Nanobody variants against the plasmid stabilization protein ParE

The starting design was a 118-residue nanobody modelled against a mostly helical surface of ParE, a plasmid stabilization system protein from Desulfovibrionaceae. All structures and outcomes here were computed from predicted interfaces, not measured. Numbering is sequential along each chain and follows no antibody scheme.

Target: MGNDAWSVRWTEGALEDFAEIIRYILVNEGSVTARELTDIIRKDAGQRLKTLPMRGHLVPELLQVSREYKEIHIKGFRMVYLPLKAEKTVWIMLVTRAQRSISSMLRKRLMPSVQNKSTPHN

Starting design: QVQLQESGGGLVQAGGSLRLSCTTSGFTDTLYFMSWFRQAPGEEREFVGRISDFLGPTRYADSVKGRFTISRDNAKNTFYLQMNSLKTEDTAVYYCAARYGRGSYDYWGQGTQVTVSS

Backbone model:
């Protein structure tokens, strides 16, 4: 039902992550490829997270810290998000293309002292 | 090639409103950020606010939060800065600028003067 859809929101960090990945693709693979991936993420991540956000996987790097974060993988993108059930809102927290460990990025984003000192790029 | 051009500047009384426009051309159809900056005489350029062409938050400098709103009209390739409750300290040349990703703002308009009288 449409009333069961979740709101999907992006943190500034996640938007900056995504934008930088797309800029890299634009420079190295061209505008057609960059546009296609932008459109896929805009459509597919939005739809999956609006309807079935609880079906994402647990984040392996966070299992000893929190089991509330989840991830999905779309076209080689790894998207870490936090579903807030009481607010029926999904927050996209981090986006990366690499299959590498994201522990450093997560520590910077999830540790208050480090996170409070980091400001998004204007 | 990418081009930006501001318009809509002028003289306005404190407490009044003004809307600036930034007409764009030549951008690739991919994710980028569009921002407004301002610069008063003898001061450094100051960030005012940012919008992207994706589903993310619009960001504002603390000095303008709640008073200024950035919006976009894709059909006209135009971004707007709606400025309400203007103060004399908002007097500046206003620029629109753009960047891809986390890079520098490489694309700038020529600016439009806003003067707020008391």
């Amino acid at each position: 039902m449409g009333n069961d859809a979740w709101s999907v929101r992006w943190t500034e960090g996640a938007l900056e992550d995504f934008a930088e990945i797309i800029r890299y693709i634009l420079v190295n693979e061209g505008s057609v490829t960059a546009r296609e991936l932008t459109d896929i993420i805009r459509k597919d991540a939005g739809q999956r997270l609006k309807t079935l956000p609880m079906r994402g996987h647990l984040v392996p790097e966070l299992l000893q810290v929190s089991r509330e974060y989840k991830e999905i993988h779309i076209k080689g993108f790894r998207m870490v998000y936090l579903p807030l059930k009481a607010e029926k809102t999904v927050w996209i927290m981090l986006v990366t293309r690499a299959q590498r460990s994201i522990s450093s990025m997560l520590r910077k984003r999830l540790m208050p002292s480090v996170q409070n000192k980091s400001t998004p790029h204007n | 090639q990418v081009q930006l051009q501001e318009s809509g500047g002028g003289l306005v009384q404190a407490g009044g409103s003004l809307r600036l426009s930034c007409t764009t051309s030549g951008f690739t159809d991919t994710l980028y950020f569009m921002s407004w900056f301002r610069q008063a005489p003898g001061e450094e350029r100051e960030f005012v606010g940012r919008i992207s062409d994706f589903l993310g938050p619009t960001r504002y400098a603390d000095s303008v939060k709640g008073r200024f709103t950035i919006s976009r009209d894709n059909a006209k390739n135009t971004f707007y800065l709606q400025m309400n409750s203007l103060k004399t300290e908002d007097t500046a040349v206003y620029y629109c600028a753009a960047r891809y990703g986390r890079g520098s703002y490489d694309y700038w308009g020529q600016g439009t003067q806003v003067t707020v009288s008391s």

The binder's L31 and F33, in CDR1, and F54, in CDR2, covered a hydrophobic patch around the target's L15, F18 and A19. Beside it, the binder's R50, R59, R99 and R102 formed salt bridges with an acidic stretch comprising the target's E12, E16 and D17. This design was the initial reference, the best so far on which a candidate was built and against which it was compared.

The first candidate combined R50Y, F54L and R102T, and ranked far worse. Both arginines had paired with the target's E16, and R102 also with its D17. No reliable pose emerged. Losing positive charge beside an acidic surface is a plausible cause, though it cannot be separated from the change at 54.

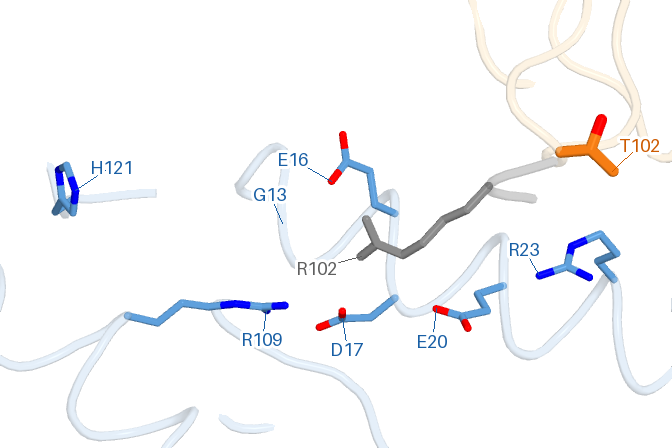
R102T near target E16, D17 and E20, with the old side chain gray, the new one orange and target residues blue. Dashes in these pictures mark polar contacts in a single prediction; some don't hold up in repeat predictions, and the text doesn't count them.

L31Y, F54Q and G101N together were predicted to be strongly deleterious, leaving the binder's placement uncertain. L31 and F54 had both rested on the target's F18, while G101 only grazed the same helix. Polar groups on that hydrophobic patch, or added bulk at 31 and 101, may have fitted poorly.

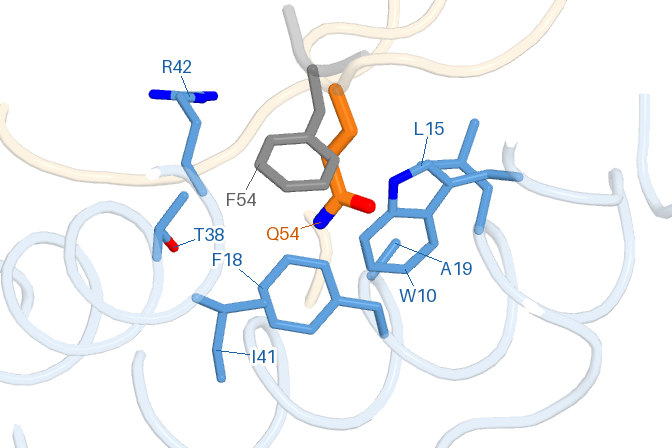
F54Q overlaid on the reference pose, near target W10, L15 and F18.

With L31A and F54I, predicted affinity decreased sharply. The leucine had lain against the target's F18 and A19, and the phenylalanine against its W10, L15, F18, T38 and R42. Shrinking both may have left this surface poorly covered, but there was no dependable pose to check.

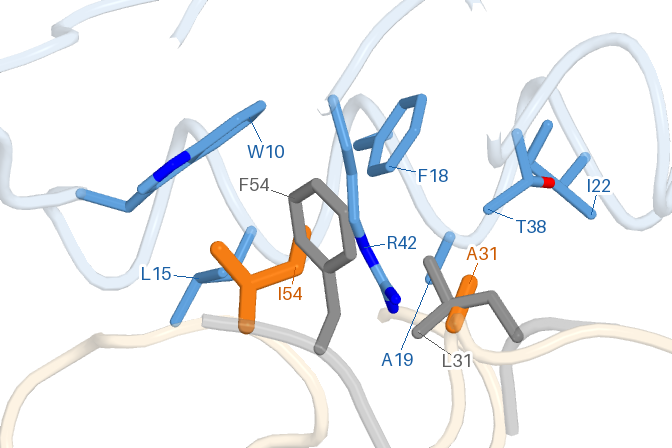
F54I and L31A beside target L15, F18 and A19.

Pairing L31V with F33Y put the candidate far behind in the prediction. F33 had met the target's L15 and A19, whose side chains offer a tyrosine hydroxyl no hydrogen-bond partner, and valine has less reach than leucine. Either could explain why the binder found no convincing position.

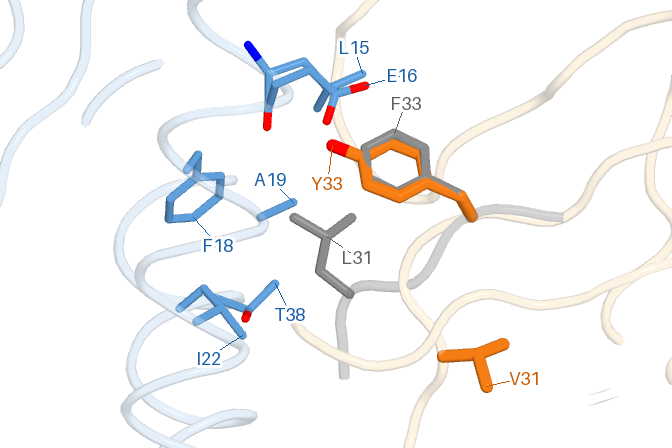
F33Y and L31V overlaid on the reference pose, near target L15, F18 and A19.

L31Y with F33L also ranked much worse, without a trustworthy pose. The pair effectively moved an aromatic ring from 33 to 31, both of which had touched the target's A19. Where the bulk sits may therefore matter as much as how much there is.

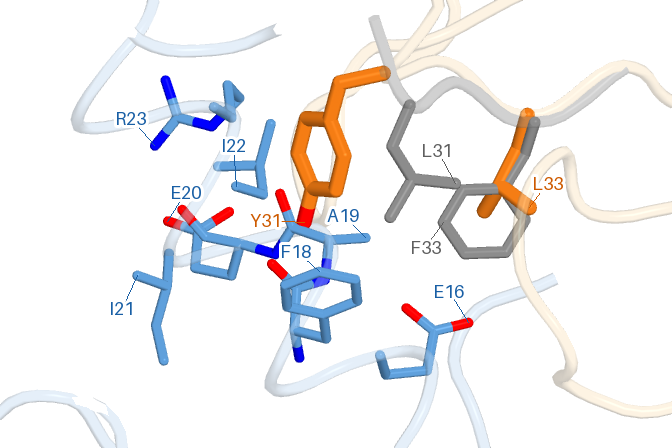
L31Y and F33L overlaid on the reference pose, near target F18, A19 and I22.

Under F33Y, D53G and F54I, the modelled interface deteriorated greatly, and the new contacts could not be assigned. D53 had only brushed the target's R42, whereas both phenylalanines had pressed against its L15. Disturbed hydrophobic packing seems likely, although glycine could also have loosened CDR2.

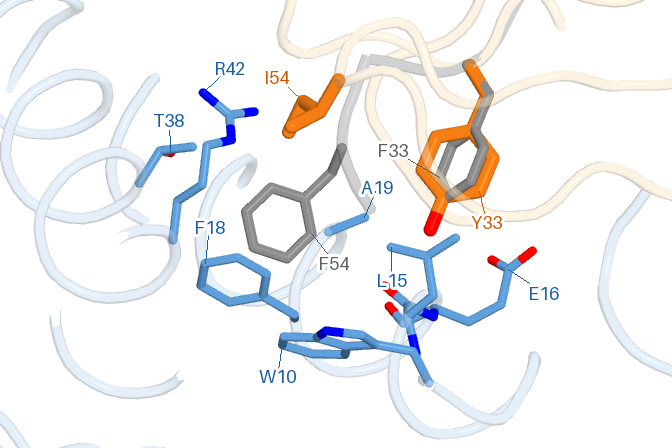
F54I and F33Y overlaid on the reference pose, near target W10, L15 and F18.

The candidate carrying S35L and F54Q came out far behind, with no settled placement. S35 had made only marginal contact with the target's N122. Leucine there may have crowded neighbouring binder residues, while glutamine offered a polar amide where a ring had lain against the target's W10 and F18.

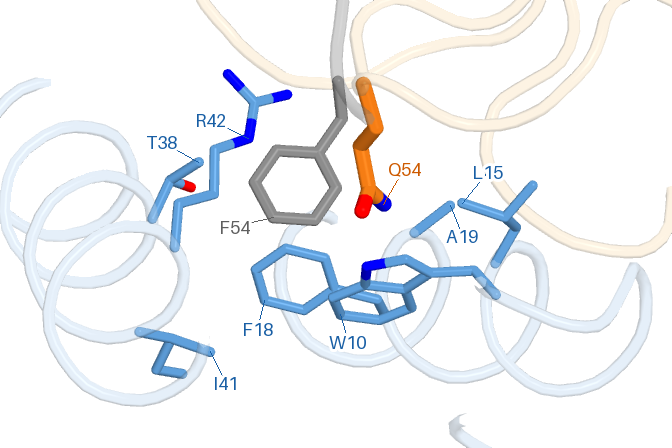
F54Q among target W10, L15, F18 and T38.

L31I and F54L ranked worse than the reference. Both original residues had contacted the target's F18, and both replacements stayed hydrophobic while changing shape. That conserved chemistry might have limited the loss, but the pose was too uncertain to tell.

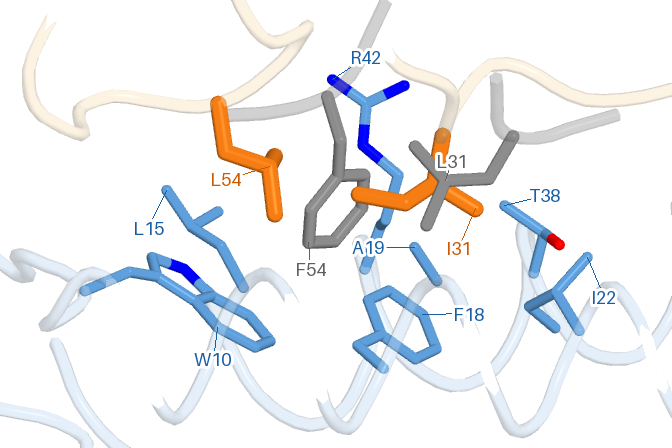
F54L and L31I beside target L15, F18 and A19.

Combining L31I, D53G and R99N greatly decreased predicted affinity and gave no reliable pose. R99 had formed a salt bridge with the target's E16 and hydrogen bonds to its backbone at H121 and N122. Short, neutral asparagine could hardly reproduce that network, though the other changes may have contributed.

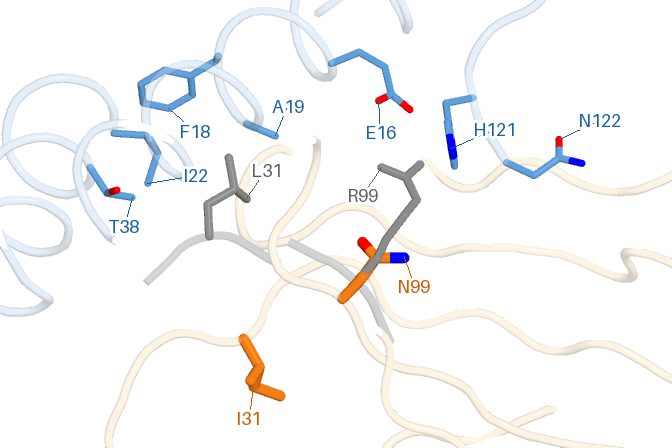
L31I and R99N overlaid on the reference pose, near target E16, F18, H121 and N122.

T30F, F54L and Y105P were together predicted to be neutral. F30 kept threonine's contacts with the target's L26 and A34 and extended to I22 and R35. L54 retained only the target's L15 and F18, and P105 gave up tyrosine's packing and hydrogen bond with its N122. Elsewhere, the binder's L31 left the target's F18 and A19, while the binder's Y32 picked up A19. Gains and losses apparently cancelled, and the starting design remained the reference.

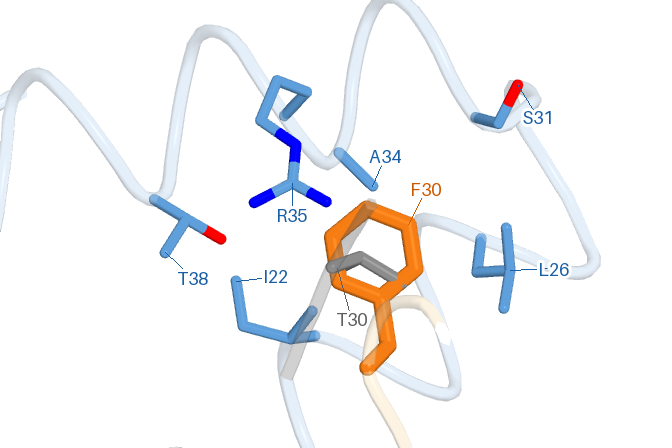
T30F beside target I22, L26, A34 and R35.

With F54V and R102K, the candidate ranked far worse and could not be placed with confidence. R102 had formed salt bridges with the target's E16 and D17. Lysine keeps the charge but lacks arginine's broad hydrogen-bonding group, and valine may have been too short for the hydrophobic patch.

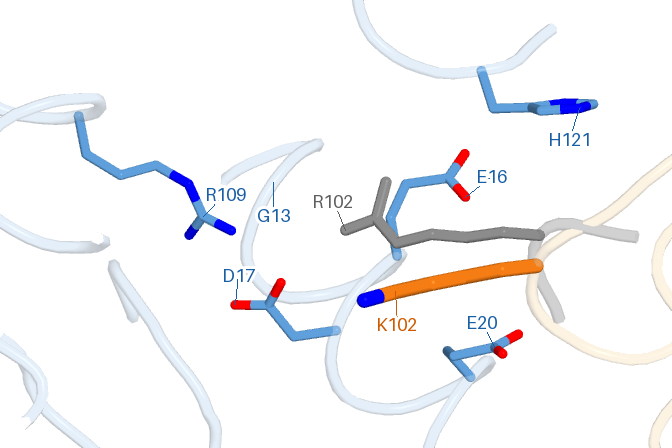
R102K overlaid on the reference pose, near target E16, D17 and E20.

T30F paired with F54I was predicted to be deleterious. T30 had touched the target's L26 and A34, but the new contacts were uncertain. Since F30 had appeared in the neutral candidate, isoleucine's branching close to the backbone is a possible culprit, although that candidate also carried Y105P.

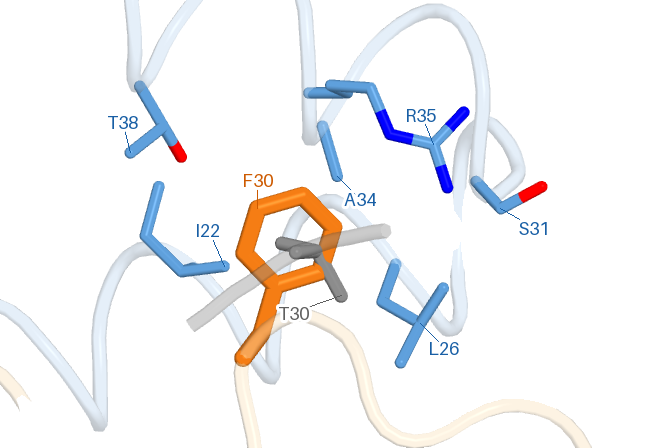
T30F near target L26, S31 and A34.

R50H, F54M and R99G made the modelled interface deteriorate severely, leaving no credible pose. Both arginines had paired with the target's E16 and bonded to its H121 backbone. Largely neutral histidine and glycine would be expected to lose those salt bridges, which obscures any effect of the methionine.

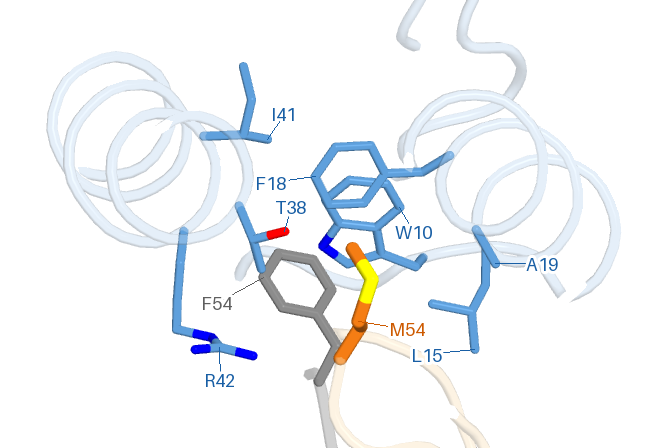
F54M overlaid on the reference pose, near target W10, L15 and F18.

F54L, P57I and Y100R together ranked far better, and this candidate became the reference. The binder shifted on the target. L54 kept the target's F18 and T38 but packed against A19 and I22 in place of W10, L15 and R42. I57 took over the target's W10, whereas proline had rested on its E12, so two aliphatic side chains now shared a surface that the phenylalanine had spanned. The binder's L31 moved to the target's I22 and R23, and its R99 gained a salt bridge to the target's E12.

R100 lost tyrosine's packing on the target's R23 and L26 and brought a positive charge near R23, which looks unfavorable in itself. The gain plausibly came from the rearranged interface as a whole. No single change can take the credit, and F54L had already appeared in both neutral and losing candidates.

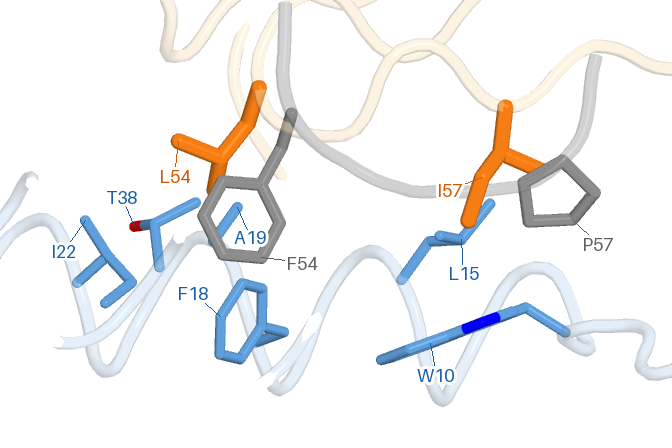
F54L and P57I near target W10, F18, I22 and T38, with the earlier binder overlaid on the candidate's pose.

Adding L31A and D53V increased predicted affinity, and both were carried into the reference. L31 had packed against the target's I22 and R23, whereas A31 made a backbone hydrogen bond to R23. The binder's R100 backbone also bonded to R23, and the target's A19 gained contact with the binder's F33 while losing it with L54. The binder's R102 lost a hydrogen bond to the target's G13 backbone.

A smaller residue at 31 may have let CDR1 settle against the helix. L31A had fared badly alongside F54I on the starting design, so its value probably depends on its surroundings. Position 53 had no stable target contact before or after, so contacts do not explain any part that valine played.

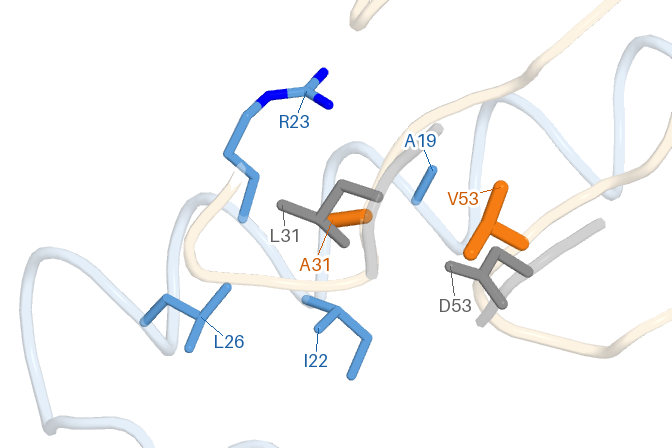
L31A and D53V with target A19, I22, R23 and L26.

A31P with R99Q came out far behind in the prediction. Proline lost the backbone hydrogen bond to the target's R23 and scarcely reached that residue. Glutamine replaced salt bridges to the target's E12 and E16 with a hydrogen bond to E16. The pose shifted, separating the binder's D29, F33 and L54 from the target's L26, A19 and T38, respectively. Lost charge, a constrained CDR1 backbone or both could have unseated this packing.

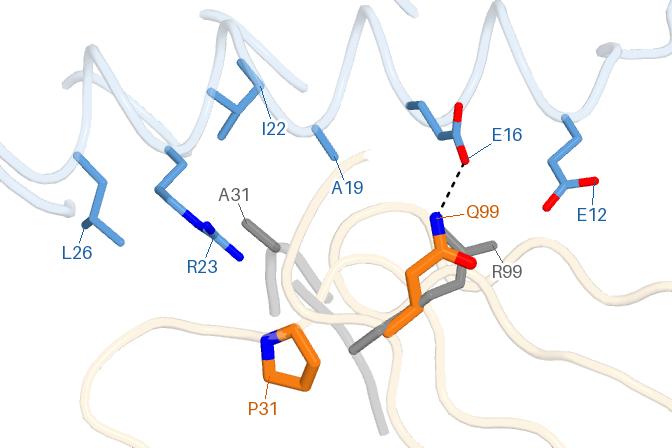
R99Q and A31P near target E12, E16 and R23.

F33Y, M34L and L54F were predicted to be strongly deleterious, and no dependable pose emerged. F33 had lain against the target's L15, E16 and A19, and L54 against its F18, I22 and T38, while M34 had no lasting target contact. Phenylalanine at 54 had fitted the starting pose but may have been too large for the shifted one. The added hydroxyl at 33 or altered internal packing at 34 could equally have been responsible.

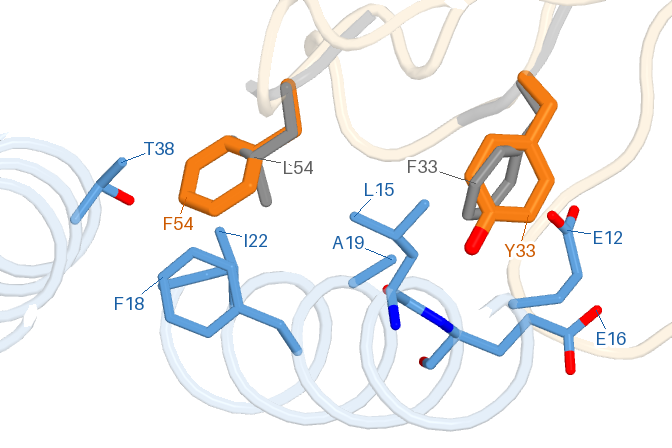
L54F and F33Y overlaid on the reference pose, near target L15, F18, A19 and I22.

The best design overall carried L31A, D53V, F54L, P57I and Y100R. It ranked far better than the start, and its interface was predicted with confidence.

Final design: QVQLQESGGGLVQAGGSLRLSCTTSGFTDTAYFMSWFRQAPGEEREFVGRISVLLGITRYADSVKGRFTISRDNAKNTFYLQMNSLKTEDTAVYYCAARRGRGSYDYWGQGTQVTVSS

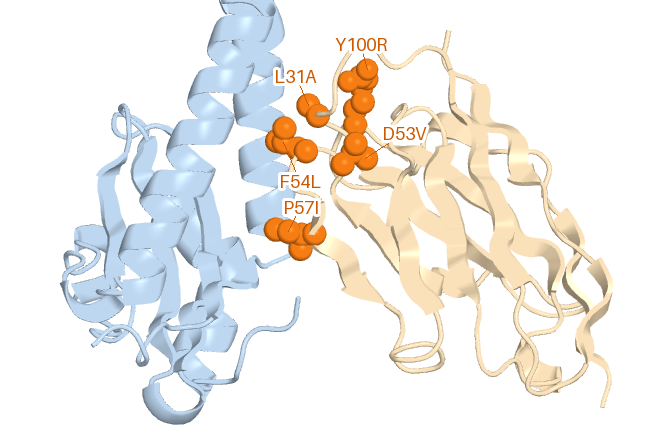
The final complex, with the target pale blue, the binder pale orange and side chains that differ from the start as orange spheres.

The predictions favored a binder that covered ParE's hydrophobic patch with nonpolar side chains of suitable shape. The binder's L54 met the target's F18, I22 and T38, its L55 met W10 and F18, and its I57 met W10. Phenylalanine at binder position 33 lay over the target's L15, E16 and A19. In this pose a small residue sufficed at binder position 31, whose backbone joined that of R100 in hydrogen bonding to the target's R23.

They also favored arginines facing the acidic helix: the binder's R50 paired with the target's E12, its R99 with E12 and E16, and its R102 with E16, D17 and E20. Every candidate that replaced one of these ranked far worse, as did every one that replaced F33 or put tyrosine or proline at 31. Candidates with glutamine, isoleucine, valine or methionine at 54 all fell behind too. Because the changes always came in groups, these are patterns to avoid, with no individual penalty established, and the predictions best support keeping L54, I57 and R100 together, with A31 and V53 added as a pair.